Substitutions in an antibody Fv against a bacterial SCP domain-containing protein

The surface that this Fv covers on its target, a bacterial SCP domain-containing protein, has three parts: a loop rich in serine and threonine, a strand with backbone groups available for hydrogen bonding, and a helical patch. All structures here are models, and each verdict on whether a substitution strengthens, weakens or maintains binding comes from computation rather than experiment.

Target sequence: MSDAPTDLFSAINAERTARGLPALAWDADVASVAQERSDDMAALGYFSHTSPTGETAFSLMDARGIPYGWAGENLARNNYPADQQVAVAIQDLMASAPHCDNLLSANYTYLGVGVAQDGAGMVYYTMIFIGPP

Starting Fv: VH: EVQLQQSGAELVRAGSSVKMSCKASGYTFTDYEMNWVKQRPGQGLEWIGYIATENGYAKYNEKFKGKTTLTVDKSSSTAYMQLRSLTSEDSAVYFCARGDIFSAQPTFDYWGQGTTLTVSS VL: DIQMTQTTSSLSASLGDRVTISCRASQDIRNSLNWYQQKPDGTVKLLIYYASYLHSGVPSRFSGSGSGTDYSLTISNLEQEDIATYFCQQYVGSFATFGGGTKLEIK

Computed backbone of the complex, before any changes:
């Protein structure tokens, strides 16, 4: 589980560099928000960009004073075997136009990833992208 | 092709309720939020609220809390807005508009054609 | 609450003119400003997002500019189809606020 954020981060950058886009740099503050998002989904059993109380990645970043111009969030979940989870997540995101647009946007420069698993074995991935205006 | 098809014009009596619909097609309904906007005759646009289509969480402009209920039916890709305790102030055109919940700078990139509501005494 | 002000409520211009429509926010909105066009038949379309980026399919004669609290929409080479009302809009904390609109008429 502790290696899963790094694996997804690397897989995202592989998709970007294969298409001539710059790799994104890891941002630890953004990753802490991404981790909170994944923890919340796993604990409360929802899968959405908006929590049941109305919180989003963006409201959390604002509350913590994390600066950004552009920003976006991708979510994924699955319960495949550990050696397939990241590959399945990337495949699903690339097949969805708005998720693919986030993965491949030239407007972003930083990425943070969070991962949590619920009691039933479902794994929740949160990817938060930021860039300057 | 993205389309938002809204229900037809309504003429209703003051004190009653109305429920209007917005049917989405040409995209994955649960990938986007649905916003609702009010426009009184000859006036500007006023945001009512949005609904997160995946889980049904709704957020309202404070002015419209108590007046408005937003719901969705995922199986039919349809968003609904109910207005209650109608008065003449509720006479307006109401739009649904798709919002992008993935971005910190969301837009309303596609709009329905509007539903005209006329409230009579 | 962030208030969006369009001080010019209506504006007349000739075909081929260059017009500028202004929008002011009550506080810095960090370029988080969109422009919408509402045709006389009521149809609403997104024109500009994030202050200056053209939405897909919008003619290049439309442009957006500004920063901080002051933003503008510019239409060059005014065409008959540009008869419309133009609204600015911002989004803070899942709460959208529109300007009052500027109605553009062509002489």
């Amino acid at each position: 589980m502790s290696d899963a954020p790094t694996d997804l981060f690397s897989a995202i950058n592989a998709e970007r560099t294969a298409r001539g886009l710059p790799a994104l740099a890891w941002d630890a503050d953004v990753a802490s928000v991404a981790q909170e998002r994944s923890d919340d989904m796993a604990a409360l059993g929802y899968f959405s960009h908006t929590s049941p109380t109305g919180e989003t990645a963006f409201s959390l970043m604002d509350a913590r004073g994390i600066p950004y111009g552009w920003a976006g969030e991708n979510l994924a979940r699955n319960n495949y075997p550990a050696d397939q989870q990241v590959a399945v997540a990337i495949q699903d995101l690339m097949a969805s136009a708005p998720h693919c647009d986030n993965l491949l946007s030239a407007n972003y420069t930083y990425l943070g990833v969070g991962v949590a698993q619920d009691g039933a074995g479902m794994v929740y991935y949160t990817m938060i992208f930021i860039g300057p205006p | 092709e993205v389309q938002l098809q809204q229900s037809g014009a309504e003429l209703v009596r003051a004190g009653s309720s109305v429920k209007m619909s917005c049917k989405a097609s040409g995209y994955t309904f649960t990938d986007y939020e649905m916003n609702w906007v009010k426009q009184r005759p000859g006036q500007g646009l006023e945001w009512i609220g949005y609904i997160a289509t995946e889980n049904g969480y709704a957020k309202y402009n404070e002015k419209f809390k108590g007046k408005t209920t937003l719901t969705v039916d995922k199986s039919s890709s349809t968003a609904y807005m109910q207005l209650r305790s109608l008065t003449s102030e509720d006479s307006a055109v109401y739009f649904c508009a798709r919002g992008d919940i993935f971005s910190a700078q969301p837009t309303f990139d596609y709009w329905g054609q509007g539903t005209t509501l006329t409230v009579s005494s | 609450d962030i208030q969006m002000t369009q001080t010019t409520s209506s504006l007349s211009a000739s075909l081929g003119d260059r017009v500028t429509i202004s929008c002011r926010a009550s506080q810095d909105i960090r370029n988080s400003l969109n422009w919408y066009q509402q045709k006389p038949d009521g149809t609403v379309k997104l024109l500009i997002y994030y202050a200056s980026y053209l939405h897909s399919g919008v003619p290049s004669r439309f442009s957006g500019s500004g920063s901080g609290t002051d933003y503008s929409l510019t239409i060059s080479n005014l065409e008959q189809e540009d008869i419309a009302t133009y609204f600015c809009q911002q989004y803070v904390g899942s709460f959208a606020t529109f300007g009052g609109g500027t109605k553009l008429e062509i002489k």

Numbering is sequential along each chain and follows no antibody scheme. Binder residues carry the prefix VH or VL, and unprefixed residues belong to the target.

At the start, CDR-H2 lies along the loop from S48 to G54. CDR-H3 touches H49 and the helical residues F58, P98 and H99, and hydrogen-bonds to the strand backbone at G69, A71 and E73. VH Y32 meets P98, while VL tyrosines gather around W70. Each variant is compared with the reference, the best design so far, which is initially the starting Fv.

1. VH Y57→R, in CDR-H2, greatly decreases predicted affinity. The tyrosine rests against T50, T53 and G54, whereas with arginine the Fv cannot be placed reliably on the target. A flexible, charged chain is probably a poor substitute for a ring on this uncharged stretch of loop.

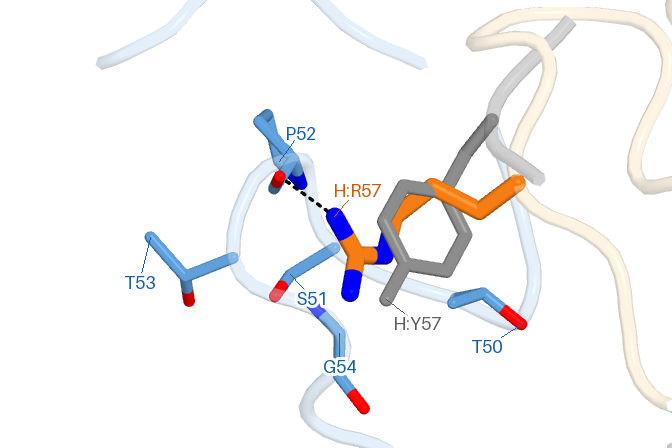
VH Y57→R beside target residues T50 to G54, with the old side chain in gray, the new one in orange and the target's residues in blue. Each close-up shows one of several predicted models, with close polar atoms joined by dashes; the text follows the consensus of the predictions, so the two can differ.

2. VL R30→K, in CDR-L1, leaves predicted binding essentially unchanged. Arginine only grazes D62 and Y68, and lysine makes no lasting contact. Exchanging one positive side chain for another seems to matter little at this rim position, and the reference keeps arginine.

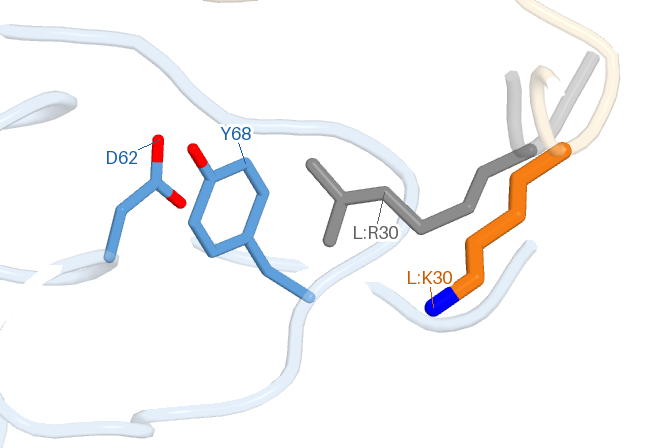
VL R30→K with target residues D62 and Y68.

3. VH Y32→I, in CDR-H1, makes predicted binding much weaker. Tyrosine lies against P98, but isoleucine finds no steady partner and the Fv shifts. CDR-H2 gains contacts with T50 and P52, while CDR-H3 loses those of VH I101 with H49, VH F102 with P98 and VH A104 with F58. The ring may therefore help seat CDR-H3.

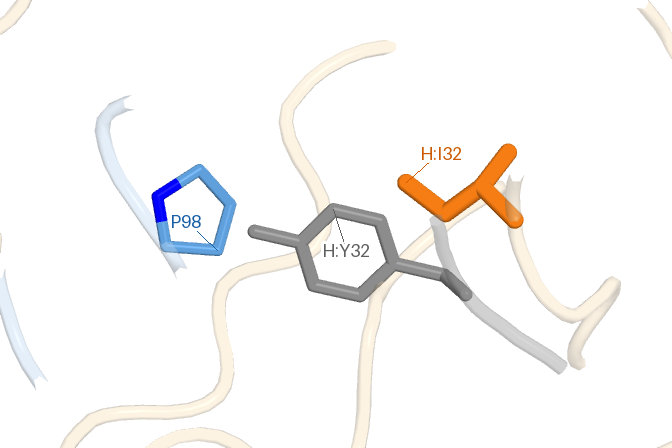
VH Y32→I with target residue P98.

4. VH Y32→K is expected to reduce affinity sharply. The model yields no dependable complex, so nothing can be said of what replaces the contact with P98. Neither a branched hydrocarbon nor a long cation stands in for tyrosine, which suggests that its shape matters.

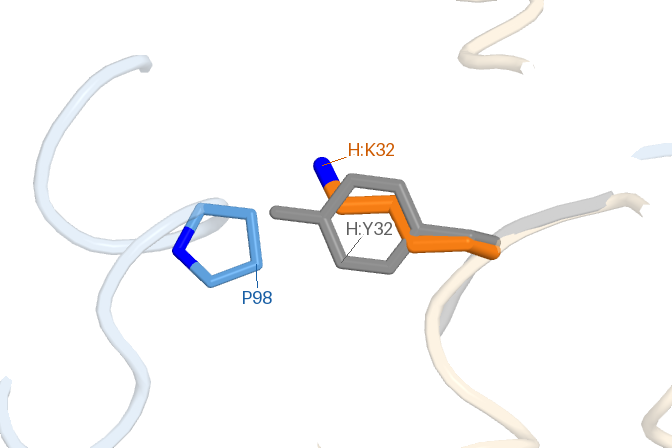
VH Y32→K overlaid on the earlier design's pose, near target residue P98.

5. VH I101→S, in CDR-H3, increases predicted affinity. Both side chains sit against H49, so the contacts alone do not explain the gain. A small polar residue may fit more comfortably beside the histidine than a bulky hydrophobic one. This variant becomes the reference.

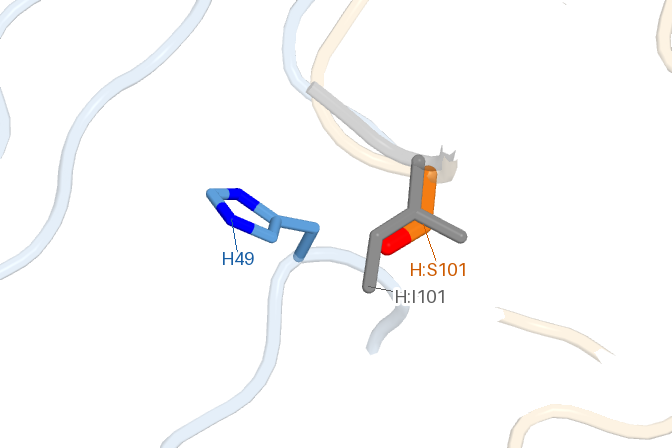
VH I101→S with target residue H49.

6. With VH F102→T, in CDR-H3, predicted binding is reduced. Phenylalanine spans H49 and P98. Threonine keeps H49 and the backbone hydrogen bond to E73, and adds hydrogen bonding to N102, but gives up P98. Elsewhere, VH D31 bonds to S96 and VL R30 forms a salt bridge with D62, while packing is lost at S48, T50 and Y68. The new polar contacts apparently fail to make up for the ring and the lost packing.

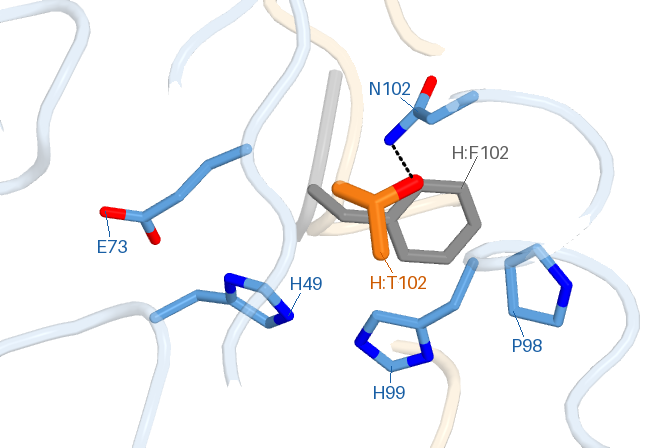
VH F102→T among target residues H49, E73, P98, H99 and N102.

7. VH S103→I, in CDR-H3, is expected to enhance affinity. Serine only brushes F58, A71 and G72. Isoleucine touches them just as lightly but also reaches toward N102 and Y108, and VH Y57 gains contact with P52. The larger hydrophobic group may fill space near the aromatic residues, although such faint contacts make this uncertain. The reference now carries both VH S101 and VH I103.

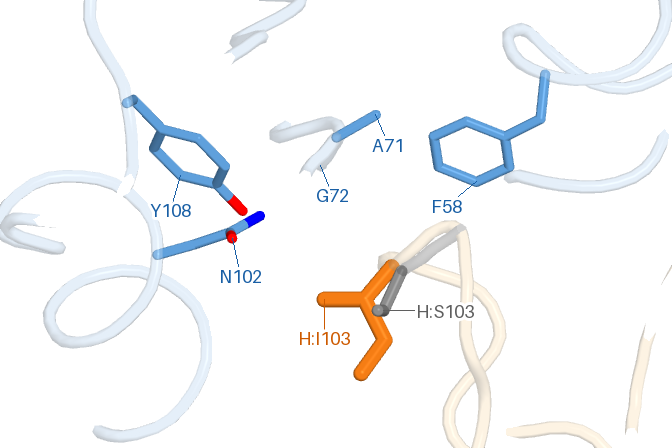
VH S103→I among target residues F58, A71, G72, N102 and Y108.

8. VH A52→D, in CDR-H2, gives weaker predicted binding. The alanine methyl group fits against T50, whereas aspartate hydrogen-bonds to S48. VH E54 loses F47 and VH Y57 loses P52 and T53, although CDR-H1 picks up P98. A carboxylate is costly to strip of water, and here it may also unsettle its neighbors' fit along the loop.

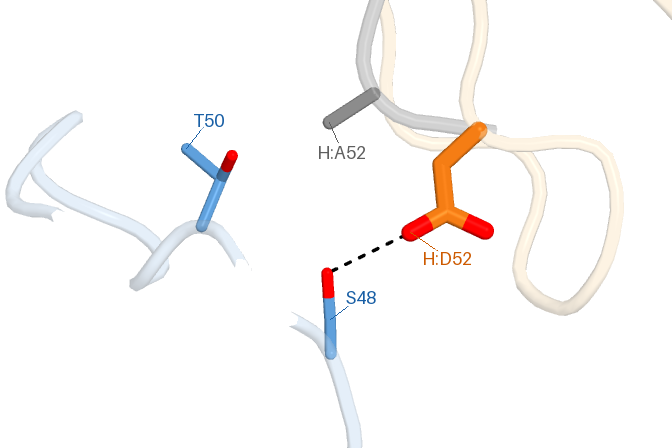
VH A52→D with target residues S48 and T50.

9. VH N55→S, in CDR-H2, decreases predicted affinity. Asparagine hydrogen-bonds to the T50 backbone. In a shifted pose, serine instead lies against F47 and bonds to its backbone. CDR-H1 gains S96 and P98, but CDR-H2 loses packing at S48, T50 and T53. The longer amide side chain plausibly keeps CDR-H2 aligned with the target loop.

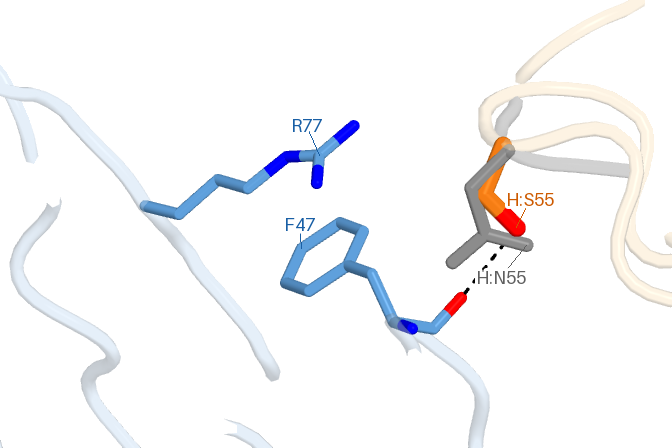
VH N55→S, with the old binder overlaid on the new pose, near target residues F47 and R77.

10. VH Y57→I is inferior to the reference by the score. The tyrosine now covers P52, T53 and G54, while isoleucine merely skims T50, S51 and P52. VH A52 and VH E54 also lose loop contacts, even as CDR-H1 gains S96 and P98. A short, branched side chain seems unable to cover the same surface.

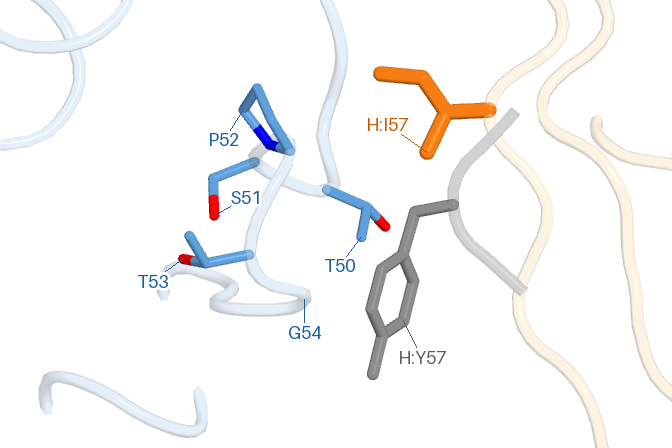
VH Y57→I beside target residues T50 to G54.

11. With VH Y57→W, predicted binding is greatly reduced. Tryptophan retains P52 but not T53 or G54. VH A52 loses T50 and VH E54 loses F47, and new contacts of VH Y32 with P98 and VL R30 with D62 do not compensate. Aromatic character alone appears insufficient, perhaps because the larger ring fits the loop poorly.

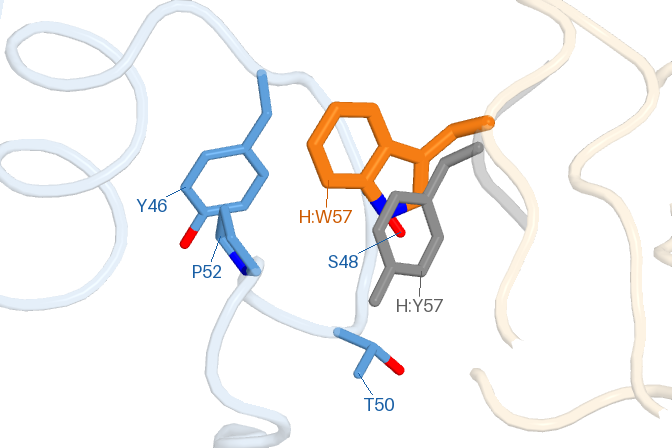
VH Y57→W, with the old binder overlaid on the new pose, near target residues Y46, S48, T50 and P52.

12. VH E54→T, in CDR-H2, brings a large decrease in predicted affinity. Glutamate stretches along Y46, F47 and S48, and threonine trades that packing for a hydrogen bond to S48. Since the glutamate forms no modelled salt bridge, its value may lie mainly in its reach.

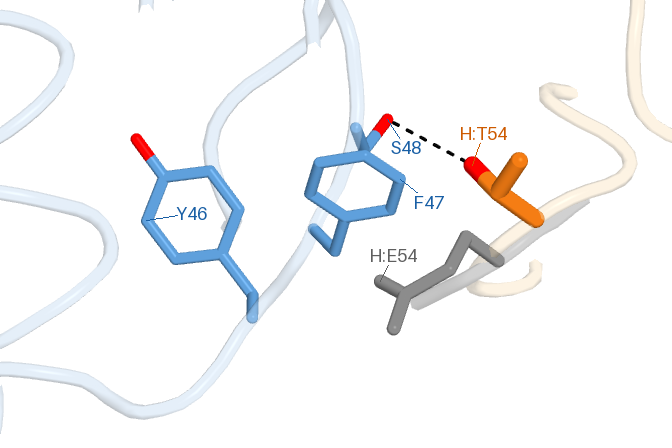
VH E54→T with target residues Y46, F47 and S48.

13. VH S101→Y makes predicted binding far weaker. Serine nestles against H49, but the tyrosine variant has no trustworthy binding geometry. Serine outperforms both isoleucine and tyrosine, which points to limited room at this position.

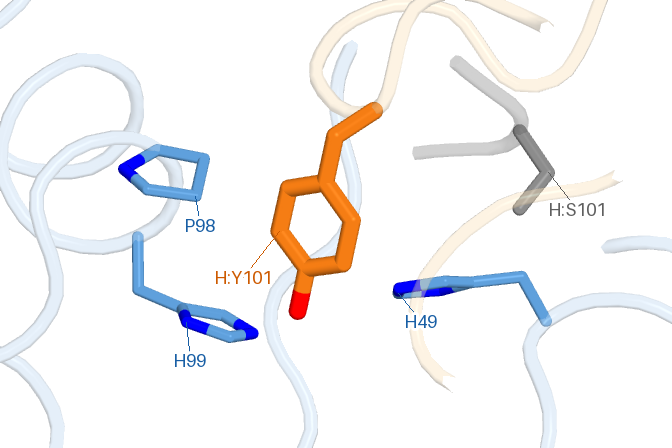
VH S101→Y overlaid on the earlier design's pose, near target residues H49, P98 and H99.

14. VH Y57→N is expected to reduce affinity greatly. The ring that covers P52, T53 and G54 is gone, and the placement of the Fv becomes uncertain. A small polar amide presumably offers too little surface.

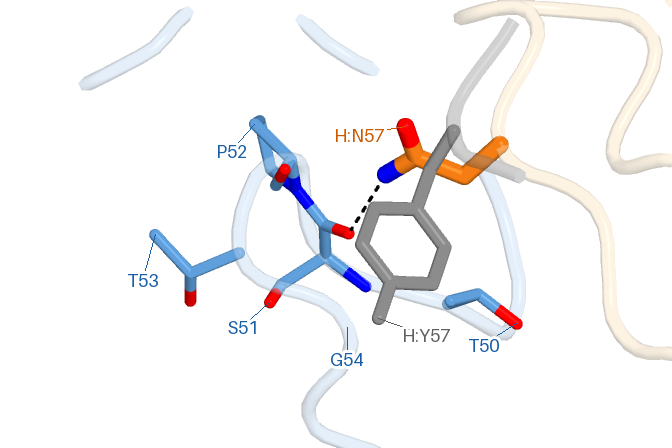
VH Y57→N beside target residues T50 to G54.

15. VH Y57→L is far inferior by the score. No reliable complex emerges to show whether leucine reaches the tyrosine's partners. Together with the isoleucine variant, this suggests that hydrophobicity cannot replace a flat ring here.

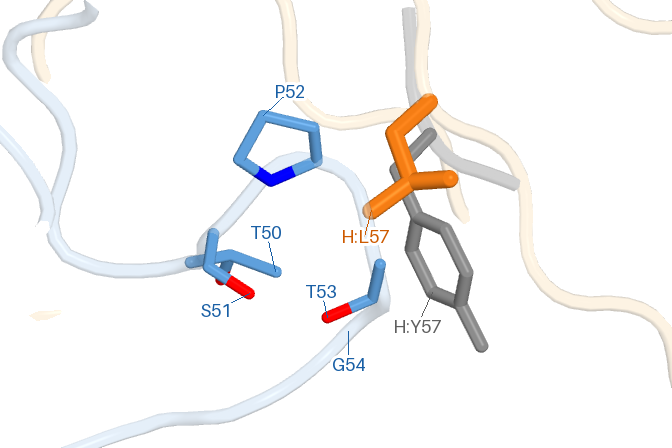
VH Y57→L overlaid on the earlier design's pose, beside target residues T50 to G54.

16. VH Y57→R, now made alongside VH S101 and VH I103, again decreases predicted affinity steeply. Tyrosine's fit over P52, T53 and G54 gives way to an unresolved binding mode. The gains in CDR-H3 do not appear to relax the requirement at this CDR-H2 position.

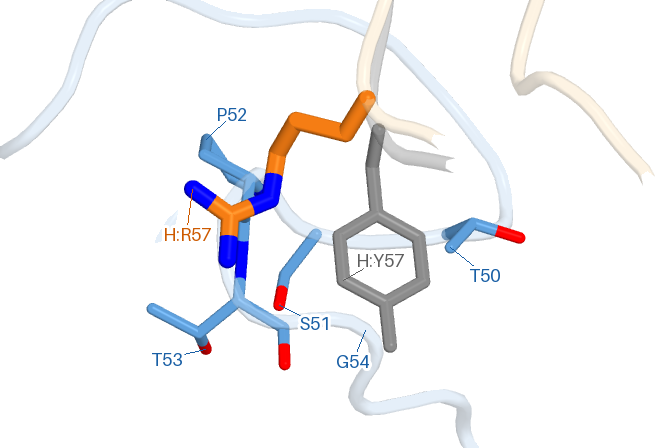
VH Y57→R overlaid on the earlier design's pose, beside target residues T50 to G54.

The best design is variant 7, which combines VH I101→S and VH S103→I. Its predicted binding is much stronger than that of the starting Fv, and its interface is modelled with confidence.

Final Fv: VH: EVQLQQSGAELVRAGSSVKMSCKASGYTFTDYEMNWVKQRPGQGLEWIGYIATENGYAKYNEKFKGKTTLTVDKSSSTAYMQLRSLTSEDSAVYFCARGDSFIAQPTFDYWGQGTTLTVSS VL: DIQMTQTTSSLSASLGDRVTISCRASQDIRNSLNWYQQKPDGTVKLLIYYASYLHSGVPSRFSGSGSGTDYSLTISNLEQEDIATYFCQQYVGSFATFGGGTKLEIK

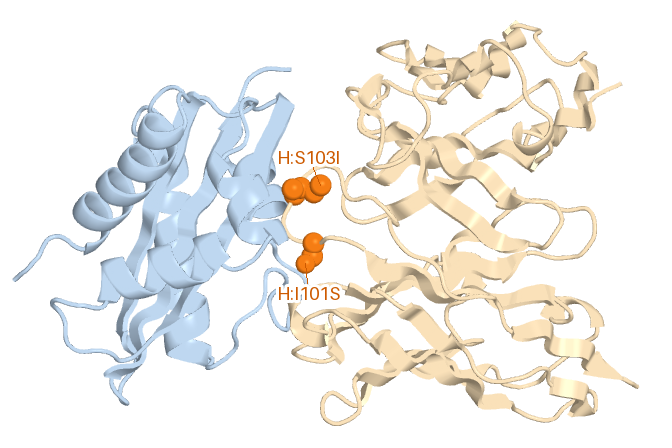
The whole final complex, with the target in pale blue, the binder in pale orange and the side chains of VH S101 and VH I103 as orange spheres.

Along the target loop, the predictions favor close packing by CDR-H2: a small VH A52 against T50, a long VH E54 across Y46 to S48, the VH N55 amide on the T50 backbone, and VH Y57 over P52 to G54. That tyrosine outperforms every charged, polar, aliphatic or larger aromatic replacement tried.

In CDR-H3, they favor a small residue at VH 101 beside H49, an aromatic ring at VH 102 spanning H49 and P98, and hydrophobic isoleucine over serine at VH 103. Tyrosine is preferred at VH 32, although it was tested only in the starting Fv and its P98 contact does not persist in the final model. VH A104 and VH Q105 hydrogen-bond to the strand backbone, and VL Y50 and VL Y53 rest on W70, but alternatives there are untested.

The predictions argue against bulk at VH 101, aspartate at VH 52, and shorter side chains at VH 54 or VH 55. They also disfavor trading established packing for a new hydrogen bond, since variants that gain polar contacts while losing their fit along the target loop consistently fare worse.